Client: What does this antibody Fv look like at the outset, and how does it sit on its target?

The target is a DUF3606 domain-containing protein from Flavobacteriaceae, possibly just one domain: MEDYTTLDKEYIKAFNQGYILAQETGLKADTLDKMKSDKLQKLNINSTRLNVVKLGMKQYETDQAQEKTKQKEKSHEQKHDDRSKGRSR

The starting heavy and light chains are: VH: EVQLVESGGGLVQPGGSLRLSCAASGFDVEPFIIHWVRQAPGKGLEWVASILAAGGRTYYADSVKGRFTISADTSKNTAYLQMNSLRAEDTAVYYCARNLFKRGRIREGSIGYWGQGTLVTVSS VL: DIQMTQSPSSLSASVGDRVTITCRASQSISDDLAWYQQKPGKAPKLLIYSASSLQSGVPSRFSGSRSGTDFTLTISSLQPEDFATYYCQQYYKAPLTFGQGTKVEIK

Backbone model:
């Protein structure tokens, strides 16, 4: 029987590492694919963790895009009473 | 805004099959843990199954092992619960749920978001 | 499997009362315990995670604590909207398990 918490803990560490890395450095997930292995090793990212770290980085990118959309929608609502919100962003 | 919408509930005969869907929006299913939790009428909460799609890991309660299969289709951002060999005691509202994600961190195991539930009735 | 023994199974209280609900784990679960509130016909709602951390949007009258394998949910001053059923849940390991629930009713 596989221990649910044991495997999920290593996954969670790698995901959270990726999110924080993107937040602190501004690096994009796709940039990690182009890094040399010695640079990845200095970040404690091996081949096992790499895809999960990228998922965390992509989640930060998604959160930033959603935050910018919310800020634009609030700006439009505050300035106009009948204006449509429905432009692509 | 995180949303989970269950569908596929209904009335089914004992021994029958039903597939529940959990359509997710506001987040990608792949990196998160999706749970199915059920509640028989007038009873408490019972965990049924979990999936971590990114890792290909699934977990089942003993009461459903061999009969139920949890899965995910990340391209459709949807999780599924295939229920086979249904019994009267499987009658319940089935909730789809996601783990808590807070301040940029997955908080494993605790359930931060719940769908509205879908009723499954197993009756002759 | 980790059993979660919740007590009492029900209680009656008046608006303004201090309410205490307890949950005991059959083994150590660290702080990996959550509390949920459920009203009739609705999905559960997360109140407390990590034994004592308050979820966003949950009023400060709710608090959680741990002593060993004993966990407590406290409502410091019961409000009309707090009449509901409360569940604890451990997430230390699978199978994930819930307490049997505590129904809080108006006296």
């Amino acid at each position: 029987m596989e221990d649910y918490t044991t495997l999920d803990k290593e996954y969670i560490k790698a995901f959270n590492q990726g999110y924080i890395l993107a937040q602190e450095t501004g690096l994009k997930a796709d940039t990690l694919d182009k890094m040399k292995s010695d640079k990845l090793q200095k970040l404690n990212i091996n081949s096992t963790r790499l895809n999960v770290v990228k998922l965390g980085m992509k989640q930060y990118e998604t959160d930033q895009a959603q935050e910018k959309t919310k800020q634009k929608e609030k700006s439009h609502e505050q300035k106009h009473d009948d204006r449509s919100k429905g432009r692509s962003r | 805004e995180v949303q989970l919408v269950e569908s596929g509930g209904g009335l089914v005969q004992p021994g029958g099959s039903l597939r529940l869907s959990c359509a997710a929006s506001g987040f990608d299913v792949e990196p998160f843990i999706i749970h199915w939790v059920r509640q028989a009428p007038g009873k408490g909460l019972e965990w049924v199954a979990s999936i971590l799609a990114a890792g290909g890991r699934t977990y089942y309660a003993d009461s459903v092992k061999g009969r139920f299969t949890i899965s995910a289709d990340t391209s459709k951002n949807t999780a599924y619960l295939q229920m086979n060999s249904l019994r009267a005691e499987d009658t319940a509202v089935y909730y789809c749920a996601r783990n808590l994600f807070k301040r940029g961190r997955i908080r494993e195991g605790s359930i931060g978001y719940w769908g509205q539930g879908t009723l499954v009735t197993v009756s002759s | 499997d980790i059993q979660m023994t919740q007590s009492p199974s029900s209680l009656s209280a008046s608006v303004g009362d201090r309410v205490t609900i307890t949950c005991r784990a059959s083994q150590s679960i660290s702080d990996d315990l959550a509390w949920y509130q459920q009203k009739p016909g609705k999905a559960p709602k997360l109140l407390i995670y990590s034994a004592s951390s308050l979820q966003s949007g949950v009023p400060s009258r709710f608090s959680g604590s741990r002593s060993g394998t004993d966990f407590t949910l406290t409502i410091s001053s019961l409000q009309p909207e707090d009449f509901a059923t409360y569940y604890c849940q451990q997430y230390y390991k699978a199978p994930l398990t819930f307490g049997q629930g505590t129904k809080v009713e108006i006296k």

Consultant: All structures and binding effects here are computed predictions, not measurements. Numbering runs sequentially along each chain.

The Fv lies against a helical surface. In heavy CDR-H3, Phe101 rests on target Phe15, Tyr19 and Gln59. Heavy Ile106 covers target Ile12 and Phe15 and makes a backbone hydrogen bond with Asn16. Heavy Pro31, Leu52 and Ala54 gather around target Tyr11, while heavy Tyr59 and light Ala94 meet target Tyr4.

Client: What does light Y92D do?

Consultant: Predicted binding is about unchanged, so the parent sequence stays. Light Tyr92 in CDR-L3 has no stable contact, whereas Asp92 forms a salt bridge with target Lys9. Light Asp32 also pairs with Lys9, and light Lys93 meets target Thr5. The cost of stripping water from these charges may offset their attraction.

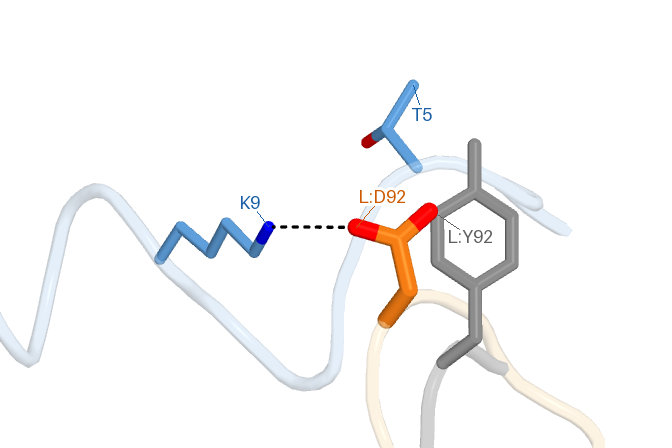
Light Y92D beside target Thr5 and Lys9, with the old side chain gray, the new one orange and target residues blue. The close-ups each come from a single predicted structure, whose polar contacts are dashed; the discussion ignores those that don't recur across predictions.

Client: What about heavy G104S?

Consultant: It is a predicted loss. Heavy Gly104 in CDR-H3 only grazes target Asn16 and Tyr19, yet with serine the Fv has no reliable placement. The loop may need glycine's backbone freedom or its small size.

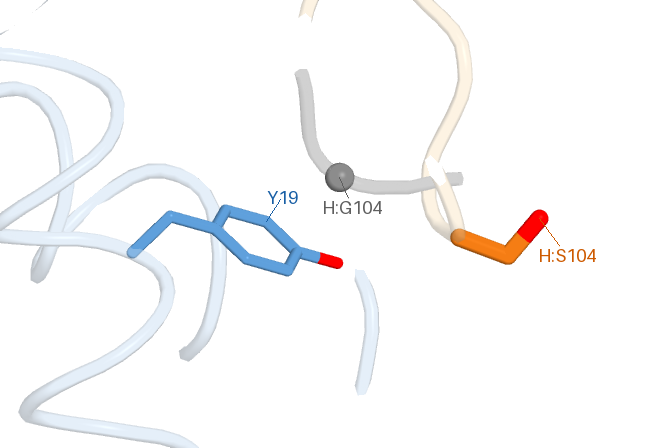
Heavy G104S, overlaid on the parent pose, near target Tyr19.

Client: And heavy P31W?

Consultant: That is expected to hurt. Heavy Pro31 in CDR-H1 lies against target Phe15 and makes a backbone hydrogen bond with Tyr11. Tryptophan leaves the binding mode uncertain, perhaps because it is too bulky or lacks proline's rigidity.

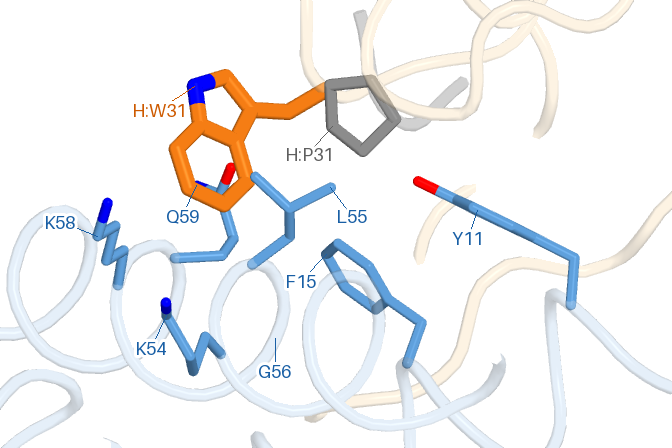
Heavy P31W with surrounding target residues, including Tyr11, Phe15 and Gln59.

Client: Suppose heavy L52W, heavy Y59M and light K93H come together?

Consultant: The variant is a poorer predicted binder. In the parent sequence, heavy Leu52 contacts target Tyr11 and heavy Tyr59 contacts Asp3 and Tyr4, while light Lys93 has no lasting partner. No dependable complex emerges, and the blame cannot be divided.

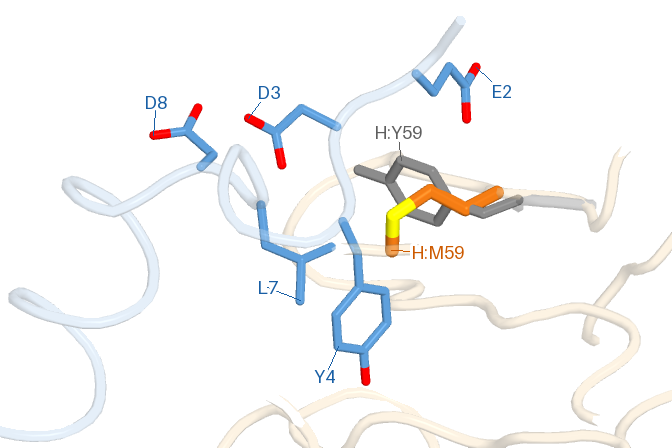
Heavy Y59M near target Asp3, Tyr4, Leu7 and Asp8.

Client: How does heavy F101L fare?

Consultant: It is expected to reduce affinity. The heavy Phe101 ring spans target Phe15, Tyr19 and Gln59, and with leucine the pose becomes doubtful. A broad, flat side chain probably suits this aromatic patch better than a branched one.

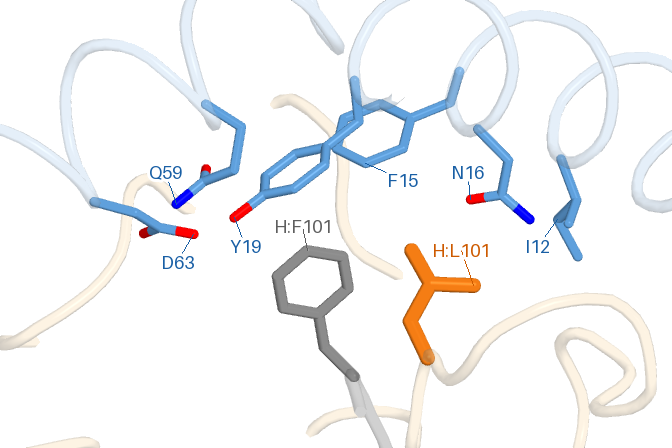
Heavy F101L, overlaid on the parent pose, among target residues including Phe15, Tyr19 and Gln59.

Client: What happens with heavy F32L, G104P and G109L combined?

Consultant: They give a predicted loss and no trustworthy pose. Heavy Phe32 normally leans on target Gln59, Gly104 skims Asn16 and Tyr19, and Gly109 has no steady partner. Replacing two glycines could distort CDR-H3, but this variant isolates no cause.

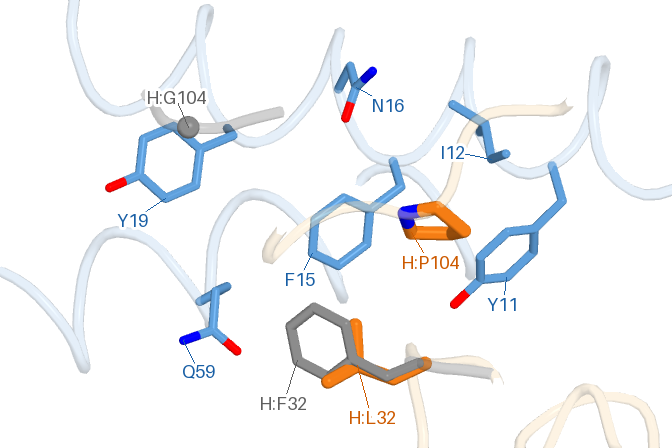
Heavy G104P and F32L, overlaid on the parent pose, near target Phe15, Tyr19 and Gln59.

Client: And heavy G104P alone?

Consultant: The predicted loss is large, again without a clear binding mode. Glycine's faint contacts hardly account for that. Proline restricts the backbone severely, which fits the idea that this loop needs a shape available to glycine.

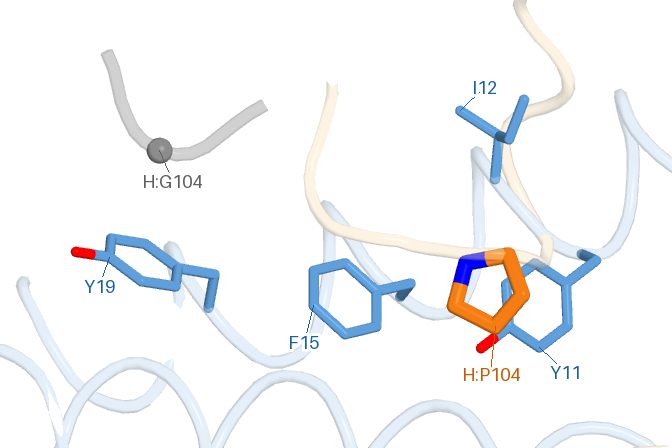
Heavy G104P, overlaid on the parent pose, with target Tyr11, Ile12, Phe15 and Tyr19.

Client: What comes of heavy F32V?

Consultant: This change is expected to hurt. Heavy Phe32 reaches from CDR-H1 to target Gln59, and the valine variant cannot be placed with confidence. The shorter side chain may miss Gln59 or support the loop less well.

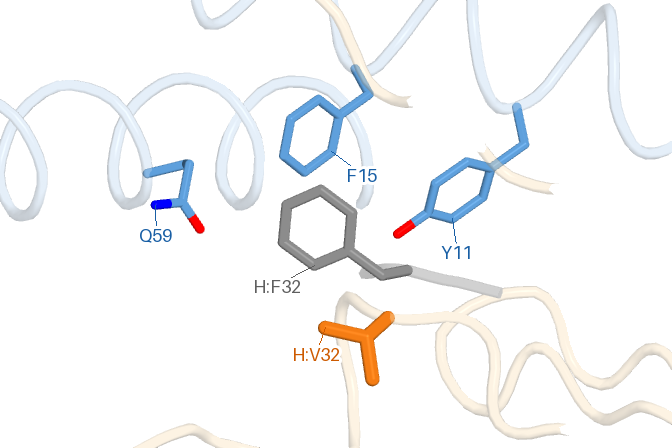
Heavy F32V near target Tyr11, Phe15 and Gln59.

Client: How about heavy E108G with light Y92D and A94Y?

Consultant: That is a large predicted gain, and it becomes the parent sequence. The pose shifts. Light Ala94 touches only target Tyr4, whereas Tyr94 lies against Tyr4 and Thr5, makes backbone hydrogen bonds with both, and hydrogen-bonds to Asp8. Light Asp92 and Asp32 form salt bridges with target Lys9. Heavy Gly108 gives up most of glutamate's contact with target Ile12, while heavy Arg105 reaches Ile20 and light Lys93 meets Thr5.

Since Y92D alone is neutral, the benefit presumably needs at least one of the other changes. Removing an acid from a hydrophobic surface and adding tyrosine's reach are both plausible, but neither is isolated.

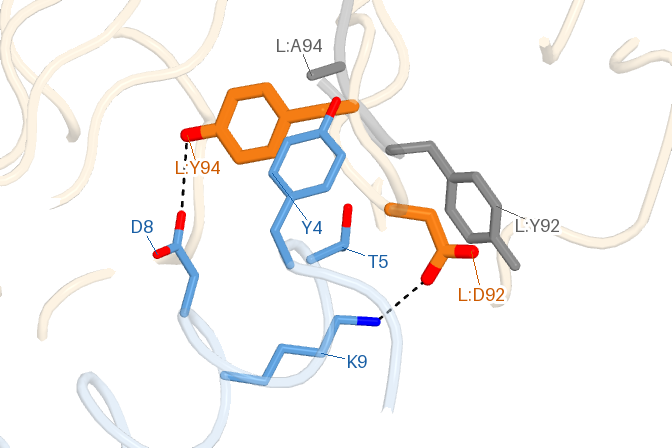
Light A94Y and Y92D with target Tyr4, Thr5, Asp8 and Lys9.

Client: What about heavy F32N, heavy L52Y and light D92Q?

Consultant: Together they make a far poorer predicted binder, with no credible pose. Glutamine removes the charge facing target Lys9, asparagine replaces the ring against Gln59, and tyrosine adds bulk beside Tyr11. Any of these could contribute.

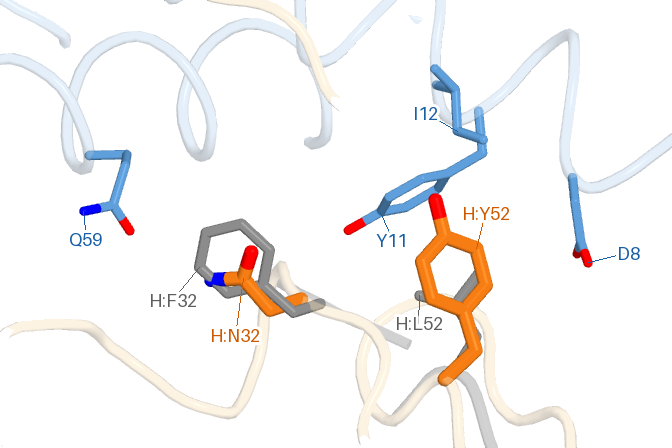
Heavy L52Y and F32N with target Asp8, Tyr11, Ile12 and Gln59.

Client: What does light K93S do?

Consultant: It is expected to reduce affinity. In the current parent sequence, light Lys93 touches target Thr5 and forms a salt bridge with Asp3. Serine keeps only the Thr5 contact, suggesting that the long, positive side chain is useful.

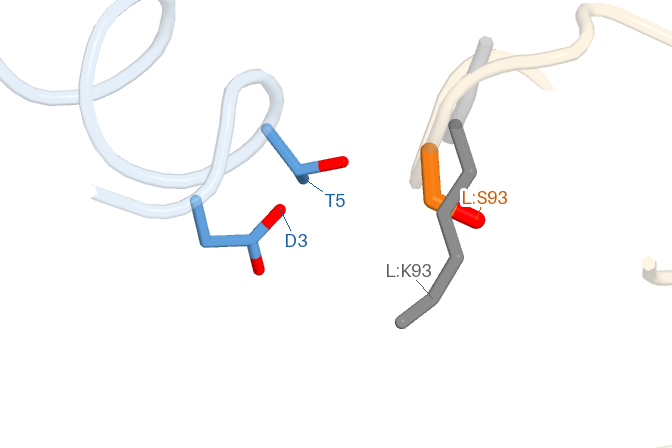
Light K93S beside target Asp3 and Thr5.

Client: And heavy G104W?

Consultant: It brings a large predicted loss. Where glycine just brushes target Asn16 and Tyr19, tryptophan leaves no convincing arrangement. Crowding may add to the backbone problem inferred for serine and proline.

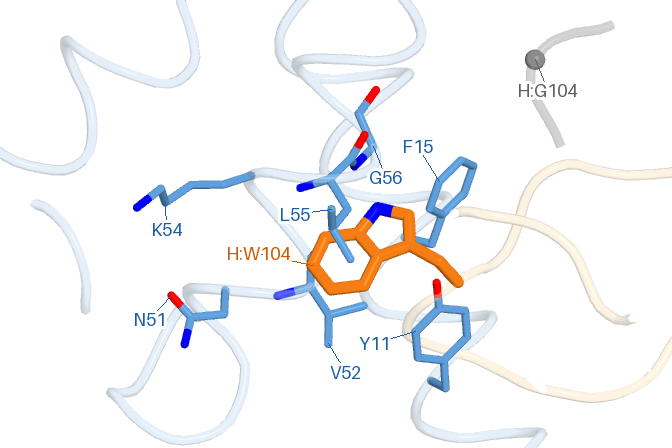
Heavy G104W, overlaid on the parent pose, near target residues including Tyr11, Phe15 and Leu55.

Client: What follows from heavy G109H?

Consultant: This is a better predicted binder and the new parent sequence. Heavy Gly109 in CDR-H3 has no consistent contact, but histidine rests against target Asp8 and hydrogen-bonds to it. A ring that donates hydrogen bonds plausibly suits that carboxylate.

Heavy Arg57 also gains a salt bridge with Asp8 and a hydrogen bond to the target Leu7 backbone, and heavy Tyr59 bonds to the Tyr4 backbone. Light Tyr94 gives up its packing against Tyr4.

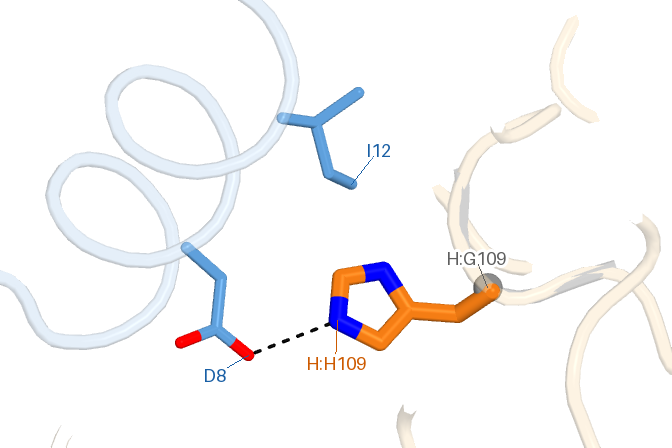
Heavy G109H with target Asp8 and Ile12.

Client: How does heavy G108A compare?

Consultant: It is expected to hurt badly. Alanine, like glycine, scarcely meets target Ile12. However, heavy Tyr59 loses its hydrogen bond to the target Tyr4 backbone, and light Asp92 loses a backbone hydrogen bond with Lys9. Although the starting pose accommodates glutamate, the shifted one may depend on glycine's size or flexibility.

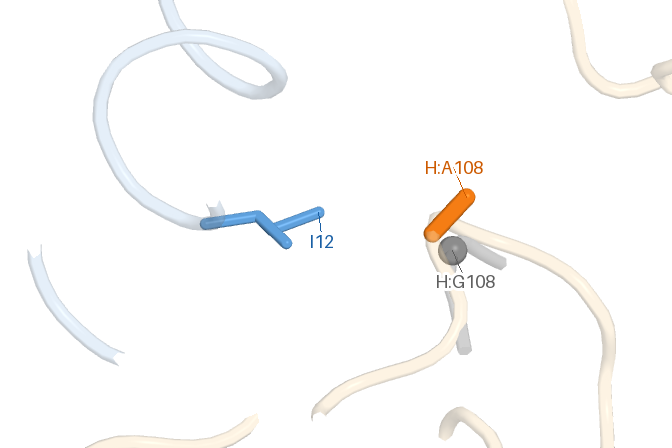
Heavy G108A beside target Ile12.

Client: And heavy I33T?

Consultant: It is a predicted gain, so it joins the parent sequence. Heavy Ile33 in CDR-H1 just skims target Asp8, and threonine makes no stable contact. Light Tyr94 now settles against Asp8. Meanwhile, heavy Arg57 loses its Asp8 salt bridge, and heavy Tyr59 loses hydrogen bonds to Asp8 and the Tyr4 backbone.

These contacts do not readily explain the gain. A smaller, more polar neighbor may simply suit the charged Asp8.

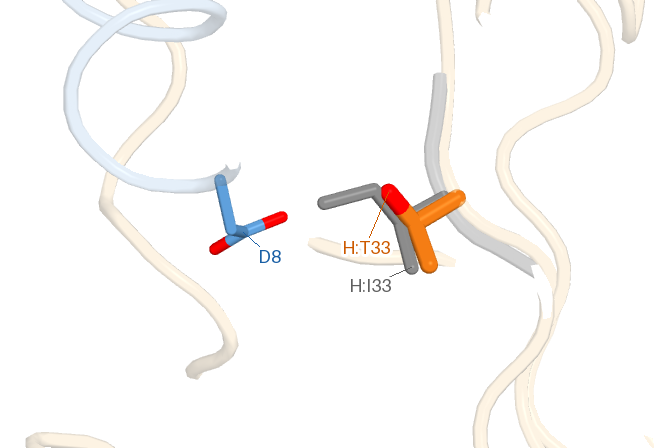
Heavy I33T near target Asp8.

Client: What about light D32V?

Consultant: Predicted affinity holds about level, and the change is not kept. Light Asp32 in CDR-L1 now has only marginal contact with target Lys9, and valine has no steady contact, so little seems to be at stake.

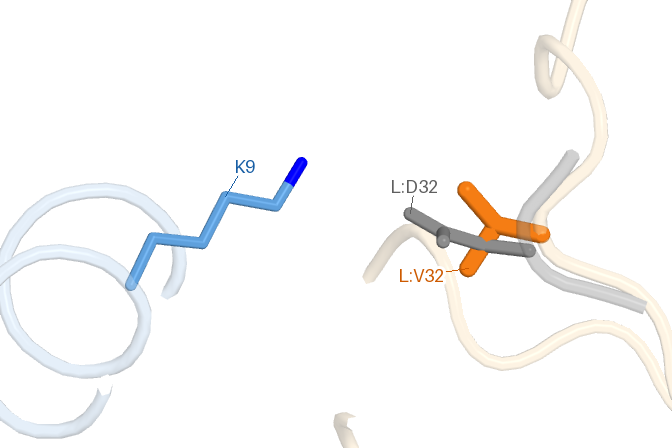
Light D32V near target Lys9.

Client: And heavy G104L?

Consultant: The variant is a much poorer predicted binder. Glycine's slight contact with target Asn16 and Tyr19 gives way to an unresolved pose. Since polar, cyclic, aromatic and aliphatic replacements all lose, the loop probably needs glycine itself.

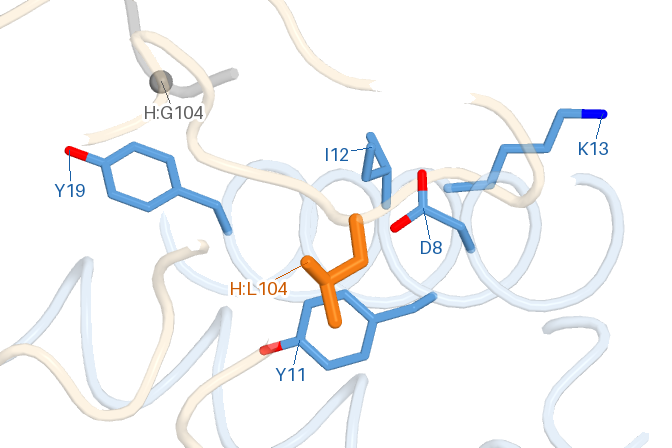
Heavy G104L, overlaid on the parent pose, near target residues including Tyr11, Ile12 and Tyr19.

Client: What does heavy Y59N do?

Consultant: It is neutral in the predictions, and the parent sequence stands. Asparagine at this CDR-H2 position touches target Tyr4 as tyrosine does, although heavy Arg57 loses its hydrogen bond to the Leu7 backbone. An aromatic ring appears dispensable here.

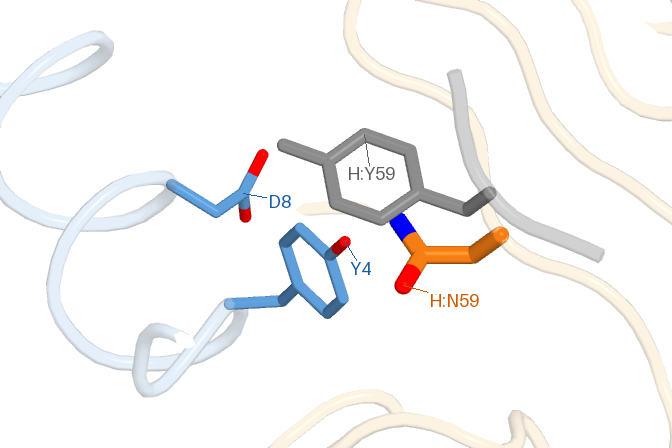
Heavy Y59N with target Tyr4 and Asp8.

Client: Which design is best overall?

Consultant: It carries heavy I33T, E108G and G109H with light Y92D and A94Y. It is a far better predicted binder than the start, with a confidently modelled interface.

Its sequences are: VH: EVQLVESGGGLVQPGGSLRLSCAASGFDVEPFTIHWVRQAPGKGLEWVASILAAGGRTYYADSVKGRFTISADTSKNTAYLQMNSLRAEDTAVYYCARNLFKRGRIRGHSIGYWGQGTLVTVSS VL: DIQMTQSPSSLSASVGDRVTITCRASQSISDDLAWYQQKPGKAPKLLIYSASSLQSGVPSRFSGSRSGTDFTLTISSLQPEDFATYYCQQYDKYPLTFGQGTKVEIK

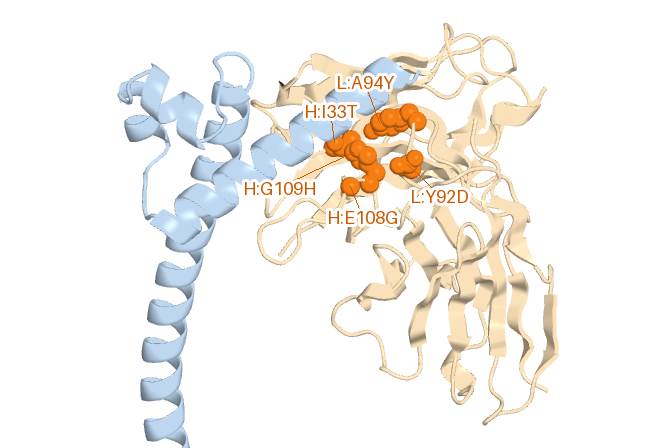
The final complex, with the target pale blue, the binder pale orange and side chains that differ from the start as orange spheres.

Client: So what does this target want from a binder?

Consultant: The predictions favor hydrophobic cover over target Tyr11, Ile12, Phe15 and Tyr19, with aromatic rings at heavy Phe101 and Phe32 and a compact heavy Pro31. Heavy Leu52 and Ile106 also carry this surface, though neither is varied alone.

Around target Asp8, they favor a hydrogen-bonding ring at heavy His109 and a small polar residue at heavy Thr33. Light Lys93 is preferred over serine near target Asp3 and Thr5. Light Tyr94, facing Thr5 and Asp8, and light Asp92, facing Lys9, belong to a favored combination, although the acid alone brings no predicted gain. Light position 32 and heavy position 59 look more tolerant.

The changes to avoid are replacing heavy Gly104, adding even a methyl group at heavy Gly108 in the shifted pose, shrinking heavy Phe32 or Phe101, and putting a bulky ring at heavy position 31.